Side-chain replacements in a nanobody designed against a DUF3775 protein

The target was a DUF3775 domain-containing protein from Rhodobacterales, with the sequence: MLDISLAKIVRVIALAREYGSDGVSTRRYISELNEDEQSSLVALMWVGRGSYAPDDIEEARRLAVAEHTAPTETYLGGEPQLADMLEDGLDAMEINVADAEDHLRERP

The starting binder was a 126-residue nanobody: QVQLVESGGGLVQAGGSLRLSCAASGRPLSSLVVGWFRQAQGKEREFVATITGSRGNTYYTNSVKGRFTISRDDATNTVYLQMNSLKPEDTAIYYCAALPLAAYASISSAEDYDYWGQGTQVTVSS

Predicted structure:
Amino acid sequence: MLDISLAKIVRVIALAREYGSDGVSTRRYISELNEDEQSSLVALMWVGRGSYAPDDIEEARRLAVAEHTAPTETYLGGEPQLADMLEDGLDAMEINVADAEDHLRERP
Amino acid sequence: QVQLVESGGGLVQAGGSLRLSCAASGRPLSSLVVGWFRQAQGKEREFVATITGSRGNTYYTNSVKGRFTISRDDATNTVYLQMNSLKPEDTAIYYCAALPLAAYASISSAEDYDYWGQGTQVTVSS
């Protein structure tokens, strides 16, 4: 489902909390993720902010790819509450992940 | 096409409370992100609070956390901003704004909101 490891999501959260979502370290880390990882972060943030239900995470990721126009680190960096939204997304997906464990198991 | 009408502004003493209302028409609140923005004299419009349509998630700018509460009533299609412990620094025109649920938007950025109310003046006297 999401094509990004939990460890990488947590690192983005930690960087955003320490340096800000628009901080140099935060933006650089996001920019070095591959397209699948970047679209997964965007979709997770959209679930976290309440734009998509956890069950719709695949649709959200598809839209993150299809409608992508700006660099992902620029888009996510423009959200001062990025860390909170990603954490809210993880919380929502963990409830769903406990009911449908395949979301994270597809990631080595 | 969404129309937004704010009300509830006025003059209040520091430490007081006001409740702002934003009546929305044209679309149900469940299909919208609704935010409150404010603009003090001579300053840029700034994000205050937002409530998202599907699950009602709320986010606040740091200076109002613990003092302001955004909520909504889907039956009346109305969003509220309860403002407690008001300070002179909260003096501003408060705008209600709405954005259809959209993929690439920033819900904290005024530029991304499509629909705006006329604003309601809040003045907090010292």
């Amino acid at each position: 489902m999401l094509d990004i490891s939990l460890a990488k999501i947590v690192r983005v959260i930690a960087l955003a909390r320490e340096y800000g979502s628009d901080g140099v370290s935060t933006r650089r880390y996001i920019s070095e993720l591959n397209e699948d990882e970047q679209s997964s972060l965007v979709a997770l943030m959209w679930v976290g902010r309440g734009s998509y239900a956890p069950d719709d995470i695949e649709e959200a990721r598809r839209l993150a790819v299809a409608e992508h126009t700006a660099p992902t680190e620029t888009y996510l960096g423009g959200e001062p509450q990025l860390a909170d939204m990603l954490e809210d997304g993880l919380d929502a997906m963990e409830i769903n992940v406990a009911d449908a464990e395949d979301h994270l198991r597809e990631r080595p | 096409q969404v129309q937004l009408v704010e009300s509830g502004g006025g003059l209040v003493q520091a430490g007081g409370s006001l409740r702002l209302s934003c009546a929305a028409s044209g679309r149900p609140l469940s299909s919208l992100v609704v935010g409150w923005f404010r603009q003090a004299q001579g300053k840029e419009r700034e994000f205050v609070a937002t409530i998202t349509g599907s699950r009602g998630n709320t986010y606040y700018t740091n200076s109002v956390k613990g003092r302001f509460t955004i909520s909504r009533d889907d039956a009346t299609n109305t969003v509220y901003l309860q403002m407690n412990s008001l300070k002179p620094e909260d003096t501003a025109i408060y705008y209600c704004a709405a954005l259809p649920l959209a993929a690439y938007a920033s819900i904290s950025s005024a530029e991304d909101y499509d629909y705006w109310g006329q604003g309601t003046q809040v003045t907090v006297s010292s």

The site combined helical target residues, including Trp46 to Arg49, Glu67, Tyr75, Asp84, Met85 and Asp88, with loops bearing Gly50 to Tyr52 and Glu79 to Gln81. The nanobody approached it mainly through its CDR2 and CDR3 loops. Residues are numbered sequentially along each chain, not by an antibody scheme. All structures and changes in binding described here were computed, and none was measured. Each candidate was built from, and compared with, the best design so far, called the baseline.

The first candidate combined Thr52→Asn in CDR2 with Ala102→Arg in CDR3. Thr52 had hydrogen-bonded to the backbone of target Arg49, and Ala102 had bonded to the same residue through its own backbone. Predicted binding was improved, and both replacements entered the baseline. Asn52 kept its predecessor's bond, but Arg102 only grazed target Arg49, and the binder's Ala103 lost its backbone bonds to target Trp46 and Arg49. These contacts did not explain the gain, and neither replacement could be credited alone.

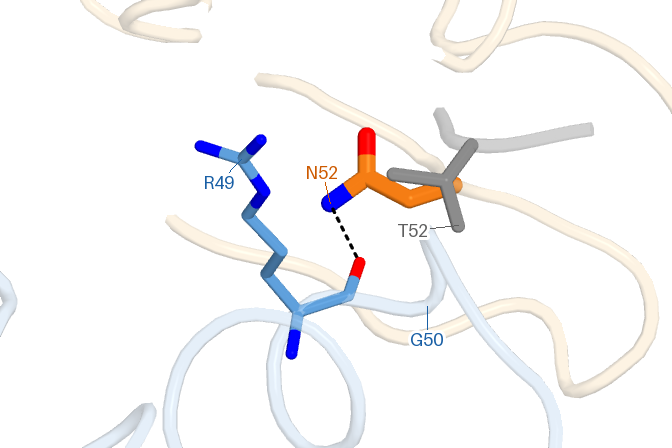
Thr52→Asn beside target Arg49 and Gly50, with the old side chain in gray, the new one in orange and target residues in blue. The close-ups each come from a single predicted structure, whose polar contacts are dashed; the text goes by what most predictions agree on, which may be fewer bonds.

The next candidate carried Ala103→Val and Ala105→Leu in CDR3. Ala103 had rested against target Trp46, while the backbone of Ala105 had bonded to target Arg49 and Tyr75. It was predicted to bind much worse and was set aside. Val103 reached Trp46, Tyr52, Leu63 and Glu67 of the target, and Leu105 kept the backbone bonds. The extra bulk may have strained a closely fitted loop, though either replacement could have been responsible.

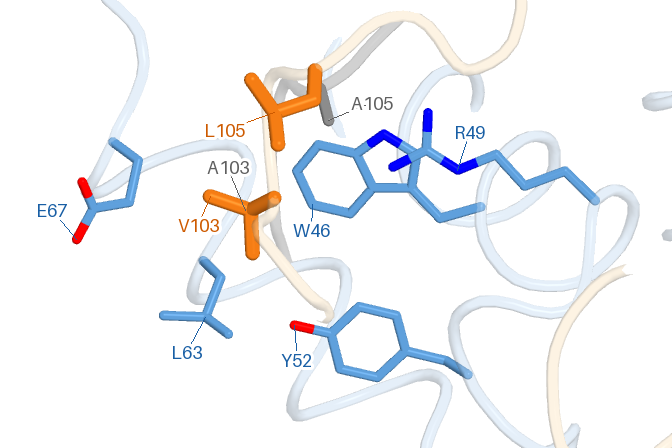
Ala103→Val and Ala105→Leu with target Trp46, Arg49, Tyr52, Leu63 and Glu67.

Further along CDR3, Ile107→Ser was paired with Ser108→Phe. Ile107 had lain against target Arg49 and Met85, and its backbone and Ser108 had each hydrogen-bonded to target Glu79. Predicted binding was far weaker. Ser107 made no lasting contact, and Phe108 leaned on target Pro80, Gln81 and Met85 without bonding to Glu79. The ring probably could not make up for losing both a nonpolar contact and the bonds to that acidic residue.

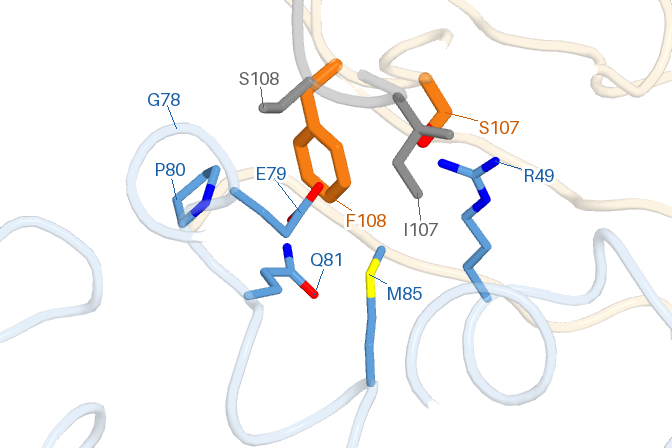
Ile107→Ser and Ser108→Phe near target Arg49, Glu79, Pro80, Gln81 and Met85.

Ser31→Thr altered a CDR1 residue that had no consistent contact with the target. Predicted binding was essentially unchanged, so the baseline stood. Thr31 also stayed clear of the target, and although the binder's Arg55 gained a bond to the backbone of target Tyr52, an added methyl group outside the interface apparently mattered little.

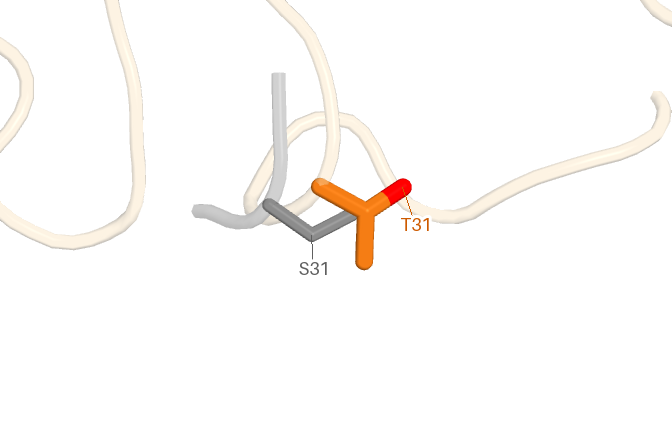
Ser31→Thr, with no target residue close enough to be drawn.

Asn52→Arg replaced the CDR2 amide that bonded to the backbone of target Arg49. This was predicted to impair binding severely. The complex could not be modelled reliably, so no new contacts could be assigned. Possibly a long, positive side chain was hard to accommodate beside the target's own arginine.

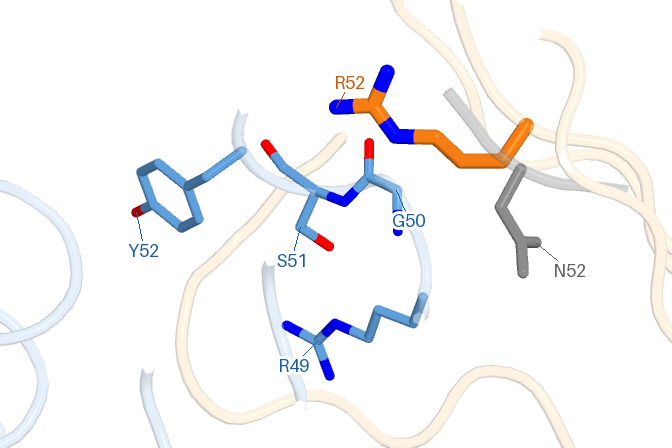
Asn52→Arg near target Arg49, Gly50, Ser51 and Tyr52.

Asn57→Tyr changed another CDR2 amide, which had bonded to the backbone of target Gly48 and lain against target Arg49. The candidate came out far behind in the prediction. Tyr57 merely brushed target Gly50. The binder also lost hydrogen bonds from Tyr59 to target Asp88, from Tyr60 to target Gln81 and from Ser106 to target Glu79. This suggested that exchanging a compact backbone partner for a ring had disturbed the wider interface.

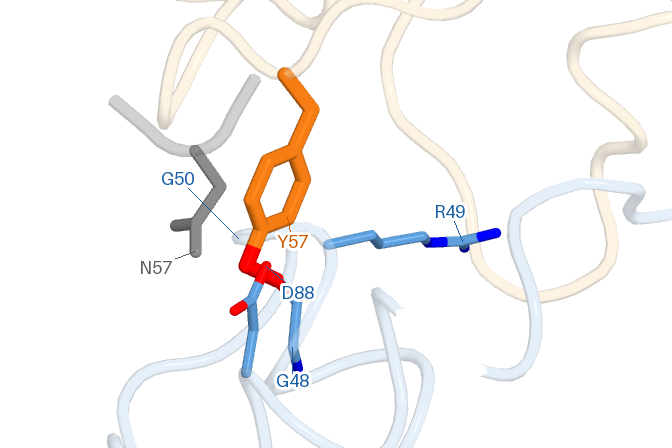
Asn57→Tyr with target Gly48, Arg49, Gly50 and Asp88.

Arg55→Tyr, also in CDR2, replaced a residue that in the baseline only just reached target Ala92. The prediction showed no appreciable change in binding, and arginine was retained. Tyr55 settled against target Gly50, Tyr52 and Ala53, and the binder's Ala103 recovered its backbone bonds. That these additions brought no benefit suggested a peripheral position.

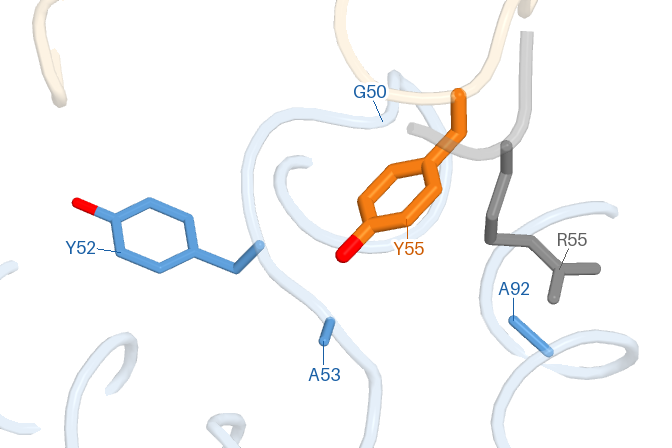
Arg55→Tyr with target Gly50, Tyr52, Ala53 and Ala92.

Arg102→Phe and Ala105→Trp were introduced together in CDR3. Arg102 had made slight contact with target Arg49, and the backbone of Ala105 had bonded to target Arg49 and Tyr75. Predicted binding was greatly reduced, and no trustworthy arrangement of the complex emerged. Crowding at position 105 would fit the earlier leucine result, but neither candidate isolated that position, and losing the arginine may also have mattered.

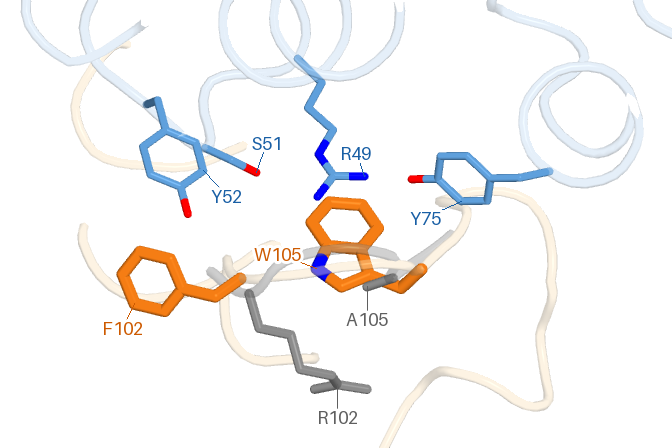
Arg102→Phe and Ala105→Trp near target Arg49, Ser51, Tyr52 and Tyr75.

Another candidate joined Asn57→Ile to Ser108→Tyr. The old side chains had hydrogen-bonded to the target's Gly48 backbone and Glu79, respectively. The pair was predicted to bind much worse. Ile57 touched target Arg49, but its side chain could form no hydrogen bond, whereas Tyr108 bonded to target Glu79 and Gln81. In the binder's framework, Tyr60 lost its bond to target Gln81 and Lys65 its salt bridge to target Asp84. As with Tyr57, the missing bond to Gly48 was a plausible cause, although the ring at 108 may have contributed.

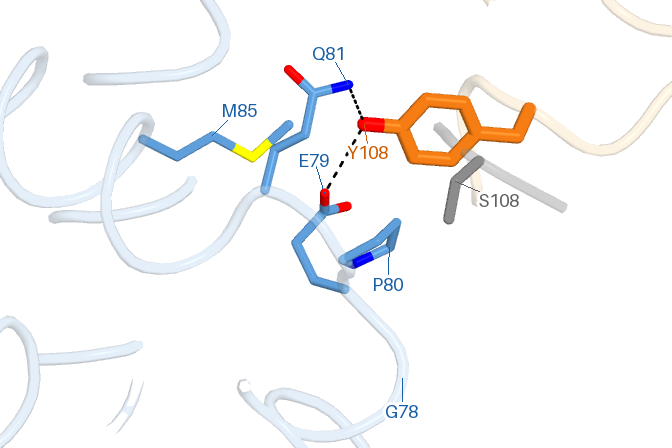
Ser108→Tyr with target Gly78, Glu79, Pro80, Gln81 and Met85.

Tyr104→Phe removed a hydroxyl from CDR3. Tyr104 had nestled among target Val42, Trp46, Ala64, Glu67, His68 and Tyr75, hydrogen-bonding to the backbone of Ala64. Predicted binding was weaker. Phe104 kept the same neighbors but lacked the bond. The hydroxyl probably helped while the ring occupied this pocket, which need not make it essential in other arrangements of the loop.

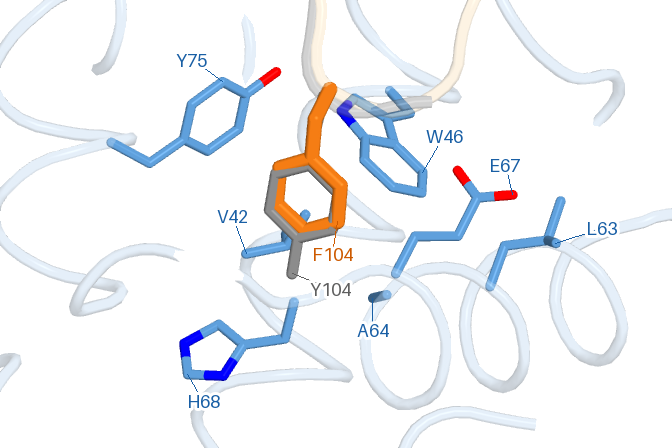
Tyr104→Phe among target Val42, Trp46, Ala64, Glu67, His68 and Tyr75.

Arg55→Thr shortened the CDR2 side chain that skimmed target Ala92. Binding was predicted to be about the same, and the baseline was kept. Thr55 lightly touched target Gly50. The binder's Asn52 and Asn57 lost their bonds to the target backbone, while its Asn62 gained a bond to target Asp84 and its Ala103 bonded again to target Trp46 and Arg49. Losses and gains may have balanced, and position 55 again appeared tolerant.

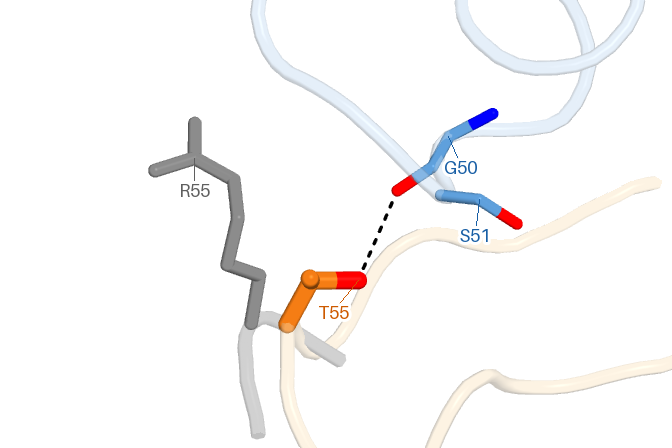
Arg55→Thr near target Gly50 and Ser51, with the old binder laid onto the new pose.

Ala103→Tyr enlarged the CDR3 residue resting on target Trp46. This candidate fell behind the baseline in the prediction. Tyr103 contacted target Trp46, Tyr52, Leu63 and Glu67, as valine had, and its backbone bonded to target Arg49. Broader contact again failed to help, perhaps because a small residue let the loop sit more comfortably.

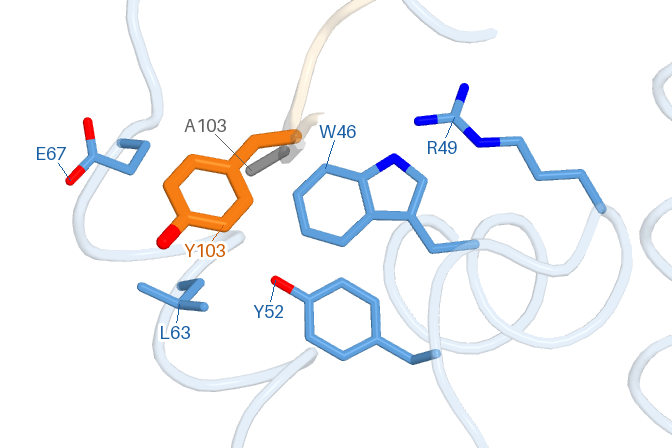
Ala103→Tyr with target Trp46, Arg49, Tyr52, Leu63 and Glu67.

Leu101→Phe replaced a CDR3 side chain that lay against target Ser51. Predicted binding was little changed, and the replacement was not adopted. Phe101 made only glancing contact with target Gly50 and Ser51, which presumably offered little nonpolar surface for a ring.

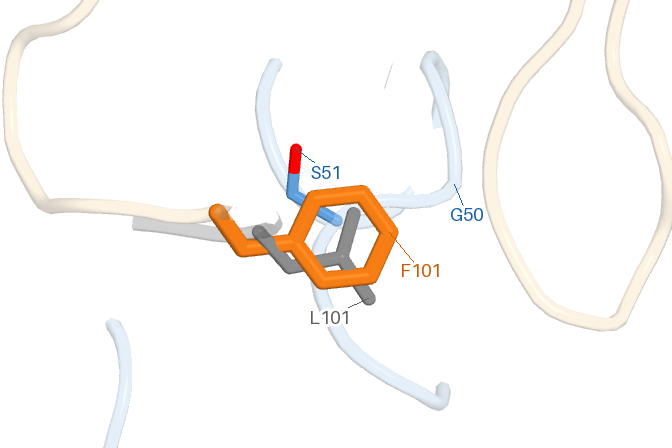
Leu101→Phe beside target Gly50 and Ser51.

Ser106→Asp altered a CDR3 residue hydrogen-bonded to target Glu79. The replacement was predicted to impair binding greatly. Asp106 placed its negative charge close to that of the glutamate, so the likely reason was that repulsion had taken the place of a hydrogen bond.

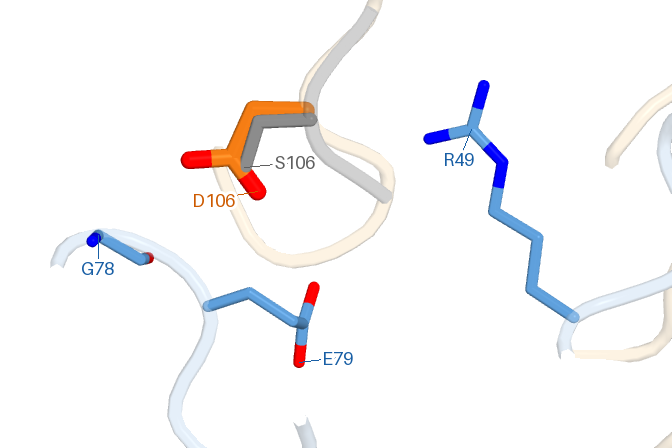
Ser106→Asp near target Arg49, Gly78 and Glu79.

Tyr104→Thr removed the ring from the pocket around target Trp46, His68 and Tyr75. Predicted binding was roughly unchanged, and tyrosine stayed. Thr104 touched target Trp46, Leu63 and Glu67, and its backbone bonded to target Tyr75. The binder's Leu101 gained contact with target Gly50 and a backbone bond to target Ser51, and its Arg102 met target Tyr52. The loop seemed to have found an alternative fit that compensated for the missing ring.

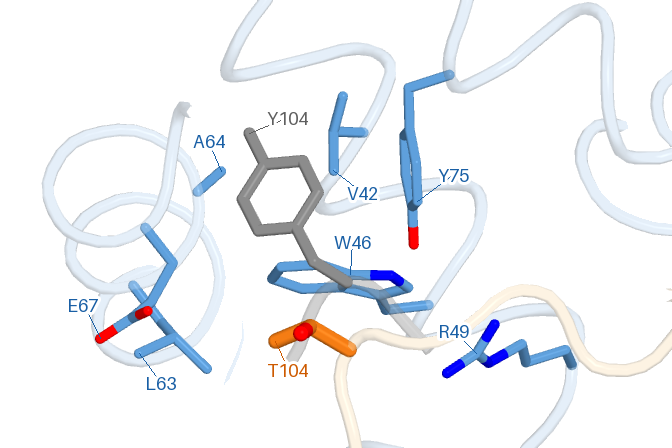
Tyr104→Thr with target Trp46, Arg49, Leu63, Glu67 and Tyr75.

Leu101→Phe was then combined with Tyr104→Ser, changing both the residue against target Ser51 and the ring beside target Trp46. Predicted binding was much weaker, and the binder's placement was too uncertain to interpret. Since Phe101 alone had been neutral, suspicion fell on Ser104, which lacks threonine's methyl group, or on the combination.

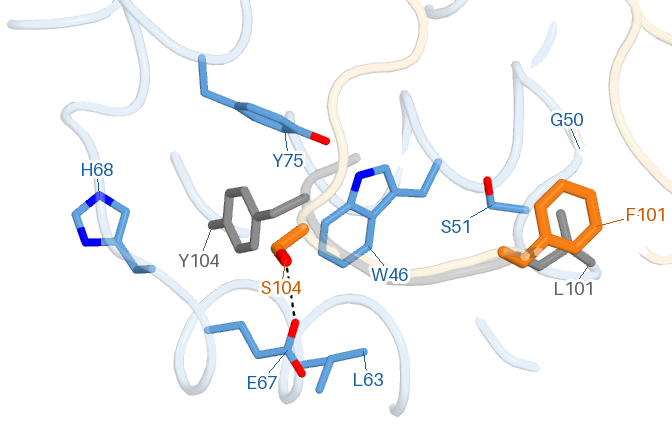
Leu101→Phe and Tyr104→Ser near target Trp46, Gly50, Ser51, Glu67, His68 and Tyr75.

Asn52→Ile and Tyr104→Gly together replaced the amide bonded to target Arg49 and the ring in the Trp46 pocket. This candidate was predicted to bind worse. Ile52 lay against target Arg49 and Gly50 without the hydrogen bond, and Gly104 scarcely reached target Trp46 and Tyr75. Either the lost bond or the emptied pocket could have accounted for the decline.

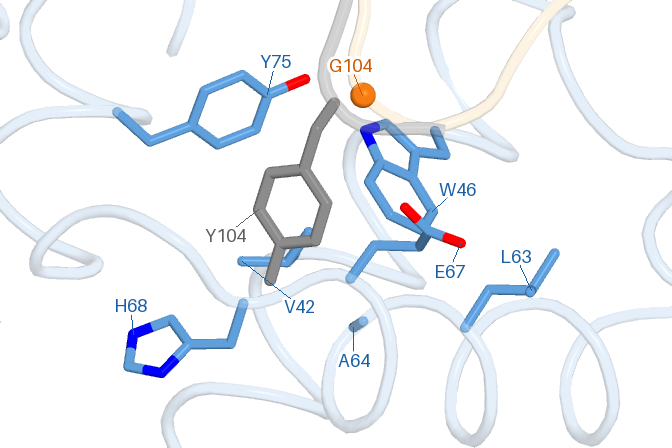
Tyr104→Gly with target Val42, Trp46, Ala64, Glu67, His68 and Tyr75.

Leu101→Ser put a small polar residue where leucine had leaned on target Ser51. The candidate came out ahead in the prediction and became the baseline. Ser101 bonded to target Ser51 through its backbone. The binder's Asn52 and Arg102 also gained bonds to that serine, and Arg102 settled against target Tyr52. Meanwhile, the binder's Ala103 lost contact with target Trp46, and its Tyr104 lost contact with target Val42 and the bond to target Ala64. The smaller side chain probably let the binder close in on the Ser51 loop, outweighing those losses.

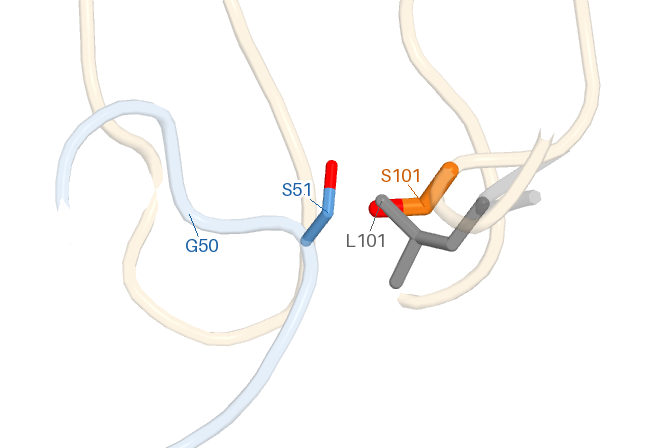
Leu101→Ser beside target Gly50 and Ser51.

The best design overall thus carried Thr52→Asn, Leu101→Ser and Ala102→Arg: QVQLVESGGGLVQAGGSLRLSCAASGRPLSSLVVGWFRQAQGKEREFVATINGSRGNTYYTNSVKGRFTISRDDATNTVYLQMNSLKPEDTAIYYCAALPSRAYASISSAEDYDYWGQGTQVTVSS

It was predicted to bind far better than the starting nanobody, and its interface was modelled with confidence. In this model, the binder's Arg102 also formed salt bridges with target Asp56 and Glu59.

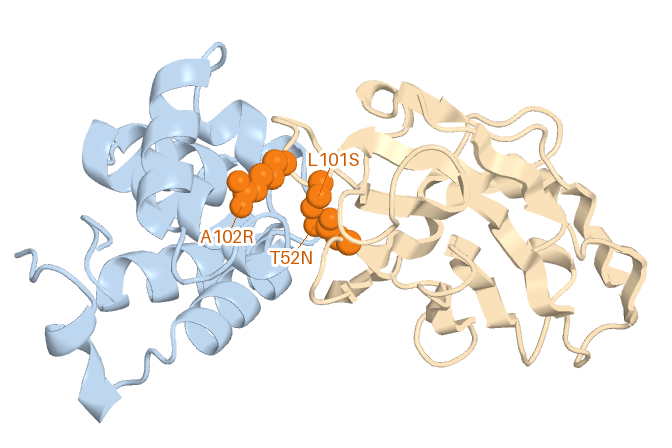
The whole final complex, with the target in pale blue, the binder in pale orange and the side chains that differ from the start as orange spheres.

For this target, the predictions favored hydrogen bonds to the stretch from Gly48 to Ser51, supported by asparagines at binder positions 52 and 57, serine at 101 and arginine at 102, which also complemented nearby acidic residues. They favored alanine at 103 and, less certainly, at 105, both bonding through their backbones. Tyrosine suited position 104 in the target's Trp46 pocket, with threonine a comparable alternative. Around target Glu79 and Met85, the preferred pattern was serines at 106 and 108 flanking a nonpolar Ile107. The binder's Tyr59, Tyr60 and Lys65 engaged the target's Gln81 to Asp88 region but were never varied, while positions 31 and 55 tolerated the replacements tried. The predictions argued against a negative charge at 106, arginine at 52, loss of the amide at 57, and phenylalanine at 104, as well as serine or glycine there in the combinations tested. They also disfavored added bulk at 103, and probably at 105 and 108, even when it touched more of the target.